Side-chain changes in a nanobody against an MmcQ/YjbR family protein

The target is an MmcQ/YjbR family DNA-binding protein from Bacillota: METRPYGELPLVFKLCGKVFAELYPEAGNYKITLKCEPTLADLYRRQFTDAVVRGYHCPRALWPYWNTVYFDKVPHDLIKRMIDHSYLEVVKKLTKVQRAGLPQNE

The starting nanobody, numbered sequentially along its chain, is: QVQLVESGGGSVQAGGSLRLSCAASGNTSSVFGFGWFRQGPGKEREGVASIFFGGIFIYYTDSVKGRFTISQDNAKNTIYLQMNSLKPEDTAMYFCAGLPFSYSGGVITGSRYYWGRGTQVTVSS

Folding the sequences together gives this model.
């Protein structure tokens, strides 16, 4: 009998109302969708063709800015850097007031 | 391989508190997260709380938000679930799980969660 222990997926993580990560933590479907600077996003997709693809269910206009990463297929230290990068890319889109409300030590 | 041993379960009246512990040992660097799951009588196993990527992401199922807190003590390789304001609906066998990378050292897909044996929590009205 198949089980769905996390209910609805992905698990969505936001910064000031803006998505910065969408996580699929279930075995057999490990992936995370992250924001990425467009040049670097393309570089990752070319370097890791089976593990980094355009954002899952992402509209065509957003393809340059979002990657889905099959994080069990990339070096473990790289996934942490990709997560940090996504946070910072979302911070760029925040207002001055929103930025002032962020924790000083990330 | 990761071994997980739960403790701290028991019986408590509604409104009470319990703290579950999960001692992790073995190759703990091979997991990206740990979680607490529960299975009540006649119900499917459900995720309760999880901690991912060393604490960067924390998940709670809606029915426990504000009442349960997951935490991790890296020095002791122990994951905790603090359960406050317990309700009879929280009665279940609680399992600790380790969520492994399925691609580590060339090993591919089909990896299963690592599971503890569980600890019973019973909340009486």
């Amino acid at each position: 009998m198949e089980t769905r222990p996390y209910g609805e997926l992905p698990l969505v993580f936001k910064l000031c109302g803006k998505v910065f990560a969408e996580l699929y933590p279930e075995a057999g479907n490990y992936k995370i969708t992250l924001k990425c600077e467009p040049t670097l996003a393309d570089l990752y997709r070319r370097q890791f063709t089976d593990a980094v693809v355009r954002g899952y269910h992402c509209p065509r206009a957003l393809w340059p800015y979002w990657n889905t990463v099959y994080f069990d297929k990339v070096p473990h230290d790289l996934i942490k850097r990709m997560i940090d990068h996504s946070y910072l890319e979302v911070v760029k889109k925040l207002t001055k007031v929103q930025r002032a409300g962020l924790p000083q030590n990330e | 391989q990761v071994q997980l041993v739960e403790s701290g379960g028991g019986s408590v009246q509604a409104g009470g508190s319990l703290r579950l512990s999960c001692a992790a040992s073995g190759n703990t660097s091979s997991v990206f997260g740990f979680g607490w799951f529960r299975q009540g009588p006649g119900k499917e196993r459900e995720g309760v709380a999880s901690i991912f990527f060393g604490g960067i992401f924390i998940y709670y199922t809606d029915s426990v938000k504000g009442r349960f807190t997951i935490s991790q003590d890296n020095a002791k390789n122990t994951i905790y679930l603090q359960m406050n304001s317990l309700k009879p609906e929280d009665t279940a066998m609680y399992f600790c799980a380790g969520l492994p990378f399925s691609y580590s050292g060339g090993v591919i897909t089909g990896s299963r969660y690592y599971w503890g044996r569980g600890t019973q929590v019973t909340v009486s009205s």

All structures and binding effects here are inferred by computation, not observed.

Given Phe57→Ser/Ser102→Thr, the nanobody's predicted binding drops sharply. In the parent, the best design so far, Phe57 of CDR2 sits against a hydrophobic patch of target Phe13, Phe20, Ala21, Ile32 and Ile83, while Ser102 of CDR3 hydrogen-bonds to target Asp72. The variant has no reliable docking position. Serine is a poor match for that patch, but the two changes cannot be separated.

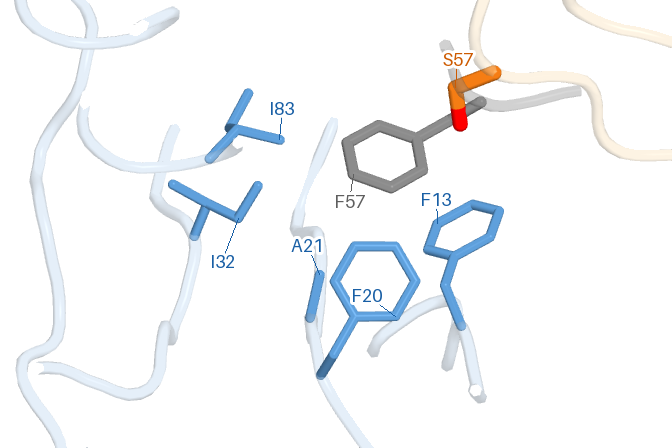
Phe57→Ser laid onto the parent's pose near target Phe13, Phe20, Ala21, Ile32 and Ile83, with the old side chain gray, the new one orange and target residues blue. Dashes in these pictures mark polar contacts in a single prediction; only those that persist from model to model count as bonds in the text.

There is reason to expect that Phe52→Met, in CDR2, weakens binding. The ring lies against target Tyr6, Leu11, Leu23 and Pro25, whereas methionine keeps only Leu23. A flexible chain probably covers this surface less well, and new contacts elsewhere do not compensate.

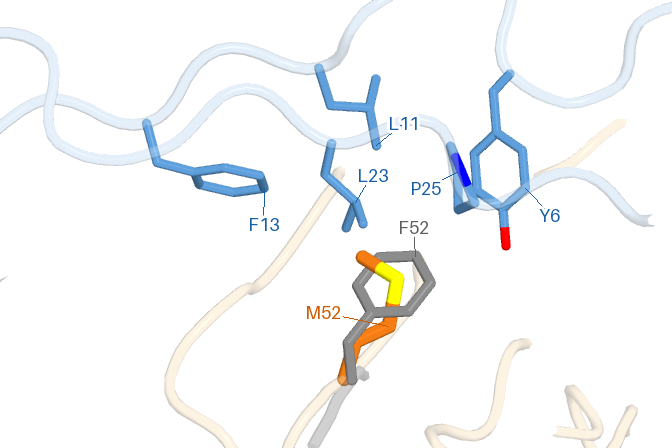
Phe52→Met with target Tyr6, Leu11, Phe13, Leu23 and Pro25.

As a binder, the Tyr103→Arg variant is presumably on par with the parent. This CDR3 tyrosine rests on target Asp72 and Lys73. Arginine only grazes Asp72, despite the complementary charge, so the ring's contacts seem to matter little. The parent stays.

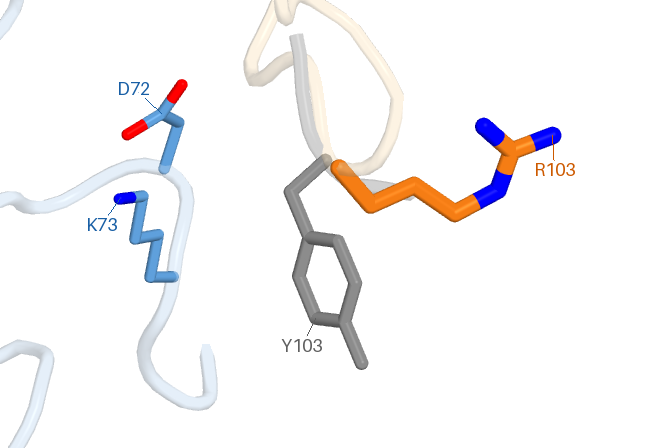
Tyr103→Arg beside target Asp72 and Lys73.

With Phe57→Tyr in place, modelled binding is much weaker than the parent's. Tyrosine keeps target Phe13, Phe20 and Ala21 but loses Ile32 and Ile83, and the nanobody shifts on the target. The added hydroxyl may find neither room nor a polar partner.

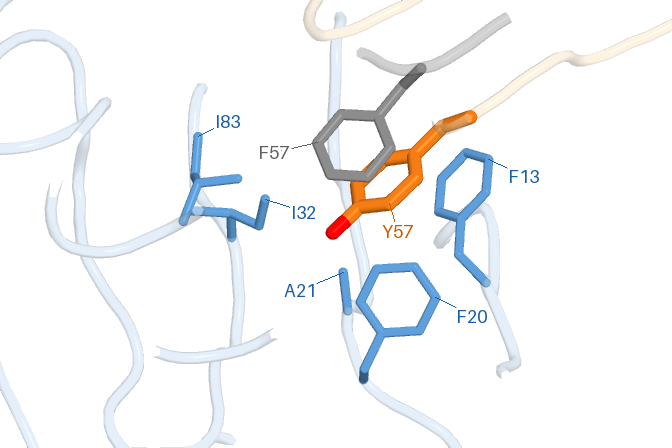
Phe57→Tyr among target Phe13, Phe20, Ala21, Ile32 and Ile83.

Predicted binding falls with Tyr59→Leu, in CDR2. Tyrosine spans target Tyr6 and Leu11, while leucine reaches only Leu11, and the nanobody's Phe52 also leaves target Pro25. The longer aromatic side chain appears better at bridging this surface.

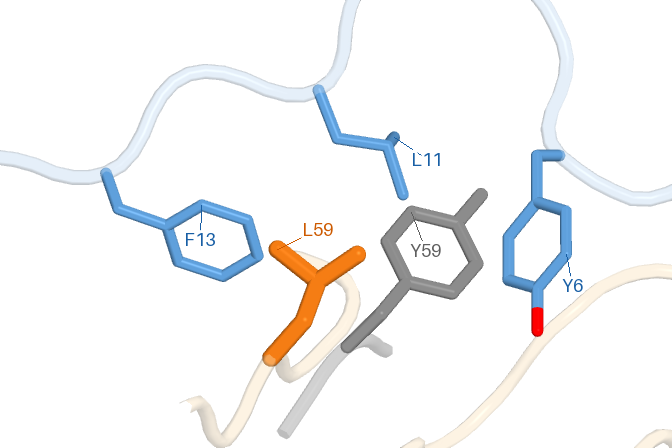
Tyr59→Leu near target Tyr6, Leu11 and Phe13.

We can expect Phe32→Lys/Tyr103→Ile to make binding much weaker. Phe32, in CDR1, normally nestles against target Pro25, Tyr30 and Phe71, but this variant yields no convincing complex. Since position 103 tolerated arginine, a charge among those rings is the likelier culprit, though lysine is not tested alone.

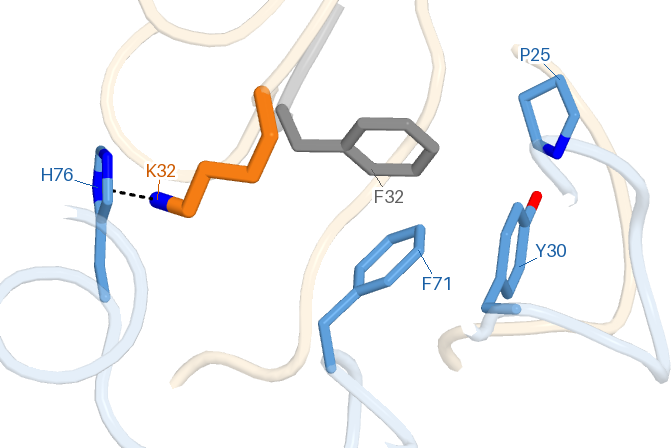
Phe32→Lys with target Pro25, Tyr30, Phe71 and His76.

Phe101→His/Tyr113→Asp, both in CDR3, presumably leaves the nanobody level with the parent. Phe101 lies on target Phe71, Asp72 and His76, while histidine only brushes Tyr30, Asp72 and His76. Tyr113 hydrogen-bonds to the backbone of target Pro25 and leans on Ala27, while aspartate finds no lasting partner. The contacts do not explain why these losses cost so little. Neither change is kept.

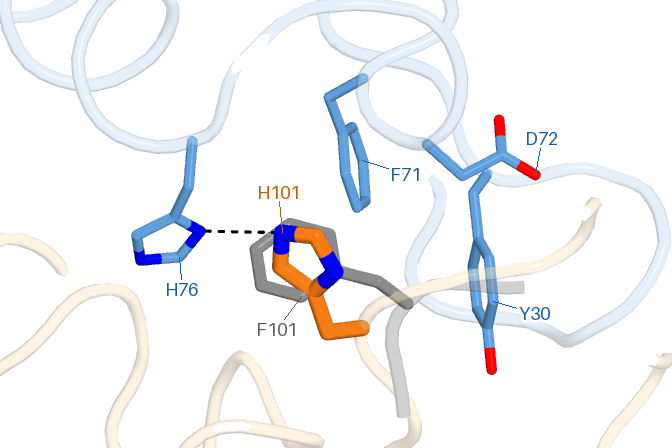
Phe101→His near target Tyr30, Phe71, Asp72 and His76.

With Phe52→Tyr, computed binding is weaker than for the parent. The ring retains target Leu11, Leu23 and Pro25 but loses Tyr6, and the nanobody's Ser50 loses its hydrogen bond and packing to that same tyrosine. The hydroxyl seems to disturb the fit around target Tyr6.

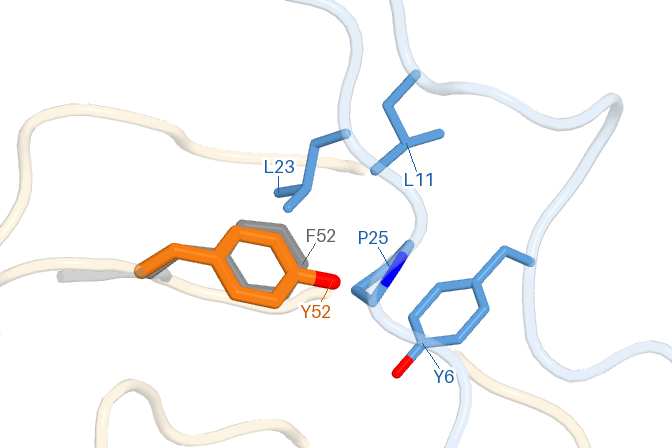
Phe52→Tyr among target Tyr6, Leu11, Leu23 and Pro25.

Given Phe32→Ile, predicted binding drops. Isoleucine still meets target Tyr30 and Phe71 but no longer Pro25. Hydrophobicity alone is apparently insufficient, and the reach of a flat ring may count.

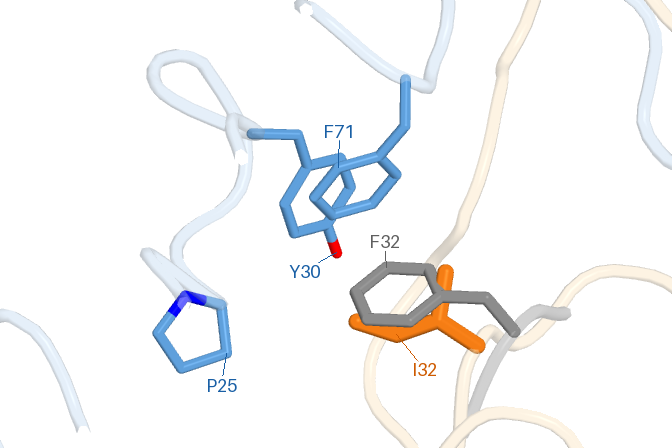
Phe32→Ile facing target Pro25, Tyr30 and Phe71.

Phe32→Tyr/Phe101→Thr is expected to weaken binding greatly. Both parent rings press on target Phe71, and the variant cannot be placed with confidence. Adding a hydroxyl to one while replacing the other with a small polar group may spoil that shared packing, but either change could be responsible.

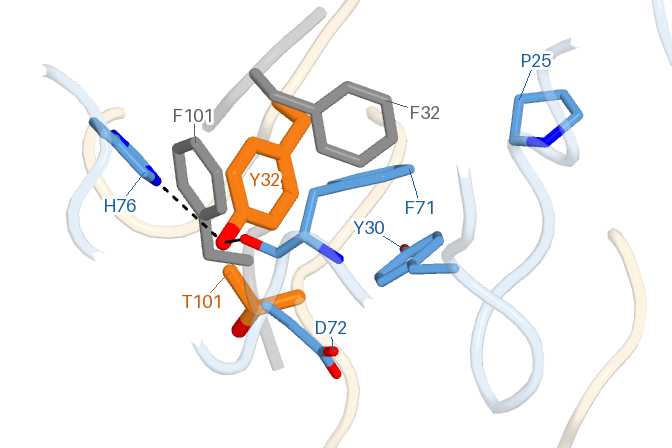
Phe32→Tyr/Phe101→Thr around target Pro25, Tyr30, Phe71, Asp72 and His76.

Tyr113→Ala presumably makes the nanobody a far poorer binder than the parent. The hydrogen bond to the target's Pro25 backbone and the contact with Ala27 disappear, and nanobody Ser50 stops packing on target Tyr6. Yet aspartate, paired with His101, lost these contacts too without a clear penalty, so they cannot be the whole explanation.

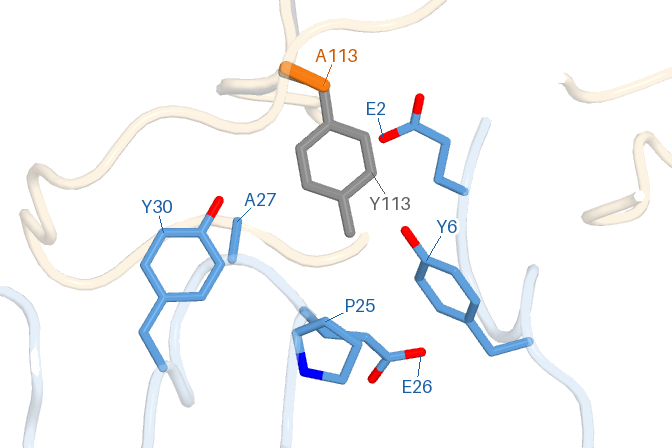
Tyr113→Ala near target Glu2, Tyr6, Pro25, Glu26, Ala27 and Tyr30.

With Phe53→Leu in CDR2, modelled binding is weaker than the parent's. Phenylalanine reaches target Phe71 and the helix residues Ile79 and Ile83, whereas leucine only skims Ile83. It is probably too short for the space.

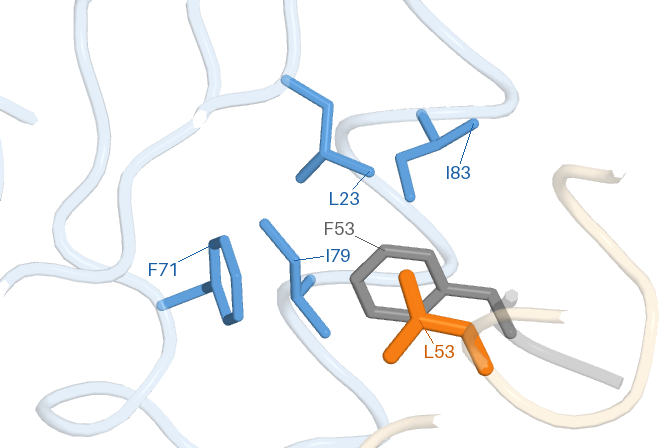
Phe53→Leu with target Leu23, Phe71, Ile79 and Ile83.

Given Phe101→Trp, predicted binding rises. The indole keeps target Phe71 and His76 and trades Asp72 for Ile79, which nanobody Phe53 gives up. A broader ring plausibly covers more of this largely nonpolar surface. This variant becomes the parent.

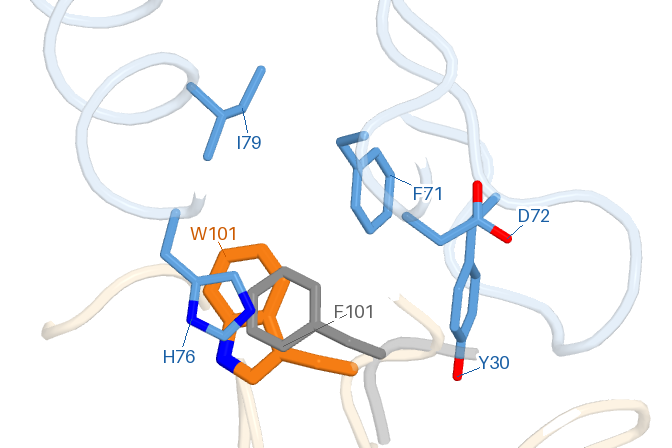
Phe101→Trp near target Tyr30, Phe71, Asp72, His76 and Ile79.

There is reason to expect that Phe52→Tyr, now alongside Trp101, makes binding much weaker. In this parent Phe52 also touches target Phe13. Tyrosine loses both that residue and Tyr6, nanobody Ser50 again parts from target Tyr6, and nanobody Phe32 leaves target Pro25. The hydroxyl seems unwelcome in either background.

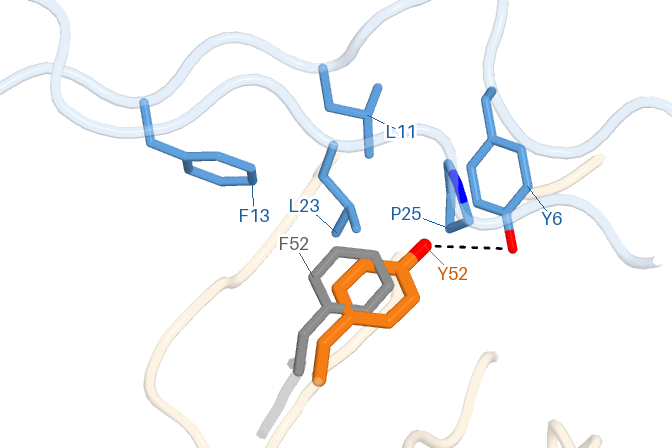
Phe52→Tyr with target Tyr6, Leu11, Phe13, Leu23 and Pro25.

For binding, Phe57→Trp is presumably far inferior to the parent. Where phenylalanine fitted against the target patch around Phe13, Phe20 and Ile83, tryptophan gives no dependable pose. Taken with the tyrosine result, this suggests little room for anything larger than phenylalanine.

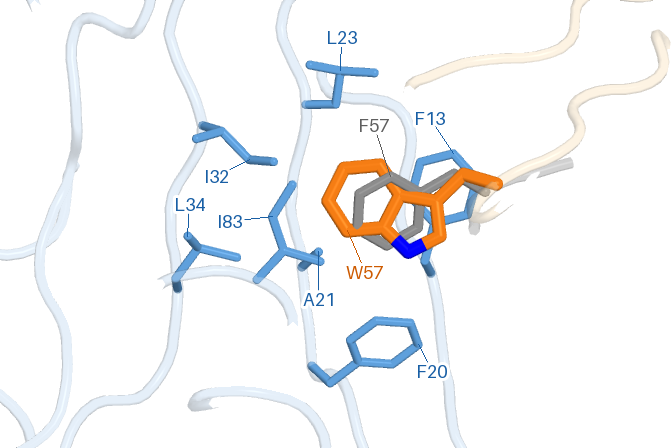
Phe57→Trp among target Phe13, Phe20, Ala21, Leu23, Ile32, Leu34 and Ile83.

With Tyr103→Gly/Thr109→Asn in CDR3, computed binding is stronger than for the parent. Tyr103 rested on target Asp72, while glycine lightly touches Ala27 and Tyr30, and neither residue at 109 holds a stable contact. The loop may settle more comfortably, but the contacts do not account for the gain, and neither change can be credited alone. Both are carried forward.

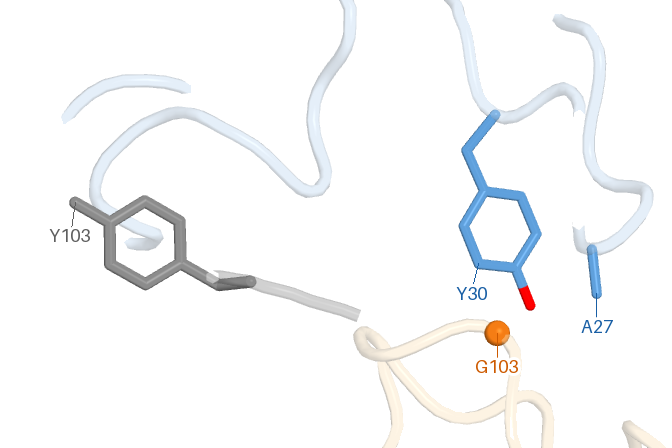
Tyr103→Gly near target Ala27 and Tyr30, with the earlier nanobody laid onto the new pose.

Predicted binding rises sharply with Phe57→Leu. Leucine keeps target Phe13, Phe20, Ala21 and Ile83 and lets go of Ile32, so added contacts at this position are not the reason. A smaller, still nonpolar side chain may seat with less strain, which would fit the trouble with tyrosine and tryptophan. Leu57 joins the parent.

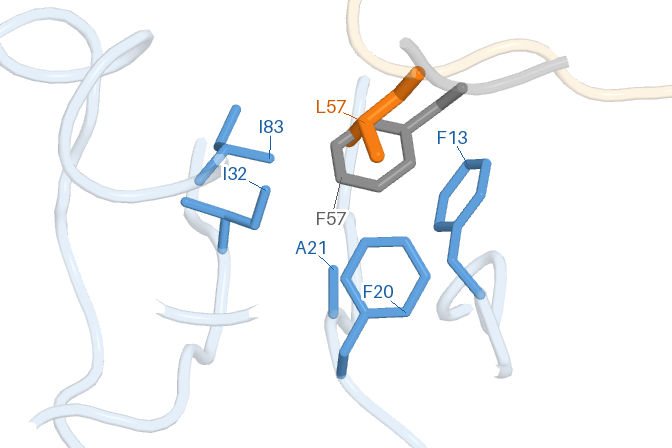
Phe57→Leu among target Phe13, Phe20, Ala21, Ile32 and Ile83.

Gly110→His/Ser111→Leu, in CDR3, is expected to make binding neither stronger nor weaker. Gly110 grazes target Glu2 and Thr3, and Ser111 has no persistent partner. Histidine only brushes Glu2, and leucine Glu2 and Ala27, so the extra bulk seems to find little to grip. These changes are not kept.

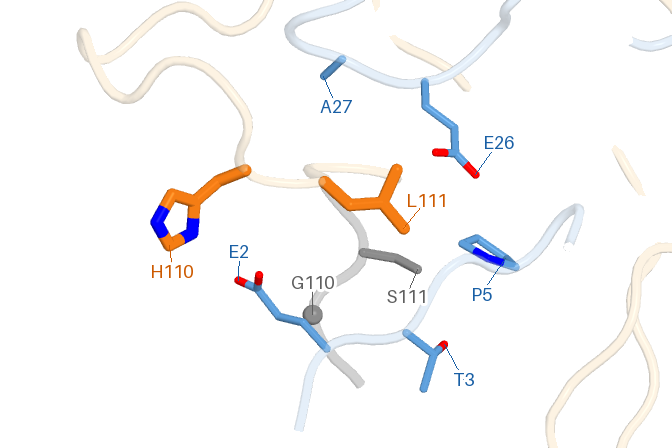
Gly110→His/Ser111→Leu near target Glu2, Thr3, Pro5, Glu26 and Ala27, with the parent laid onto the new pose.

The best design carries Phe57→Leu/Phe101→Trp/Tyr103→Gly/Thr109→Asn, has a confidently modelled interface and is predicted to bind far better than the start: QVQLVESGGGSVQAGGSLRLSCAASGNTSSVFGFGWFRQGPGKEREGVASIFFGGILIYYTDSVKGRFTISQDNAKNTIYLQMNSLKPEDTAMYFCAGLPWSGSGGVINGSRYYWGRGTQVTVSS

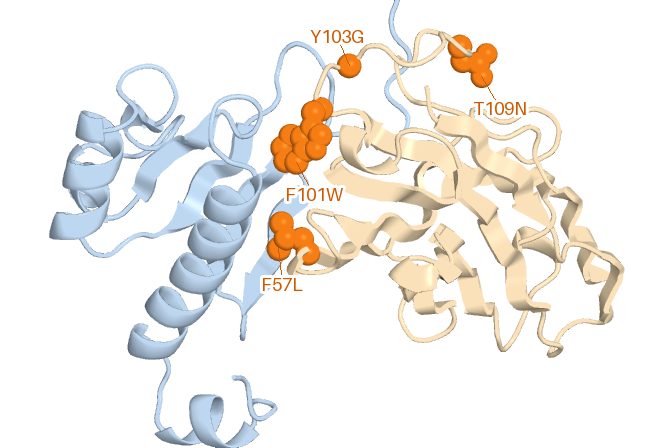
The final complex, with the target pale blue, the nanobody pale orange and side chains that differ from the start as orange spheres.

For this target, the predictions favor nonpolar side chains sized to each site, with CDR2 carrying much of the interface. Nanobody position 57 does best with leucine against target Phe13, Phe20, Ala21 and Ile83. Phe52 suits the surface running from target Tyr6 to Pro25, Phe53 reaches target Phe71 and the helix, and Tyr59 bridges target Tyr6 and Leu11. Around target Phe71, the preference is for phenylalanine at nanobody position 32 and tryptophan at 101. Tyr113 is worth keeping, although its role is less clear.

Polar contacts accompany this packing in the final model: nanobody Ser50 bonds to target Tyr6, the backbones of nanobody Gly47 and Pro100 bond to target Pro5 and Tyr30 respectively, and nanobody Arg112 forms a salt bridge with target Glu2. None of these nanobody residues was varied. Gly103 and Asn109 are favored as a pair, while extra bulk at 110 and 111 brings no predicted gain. The things to avoid are tyrosine at 52 or 57, tryptophan at 57, alanine at 113, and aliphatic replacements for the rings at 32, 52, 53 and 59.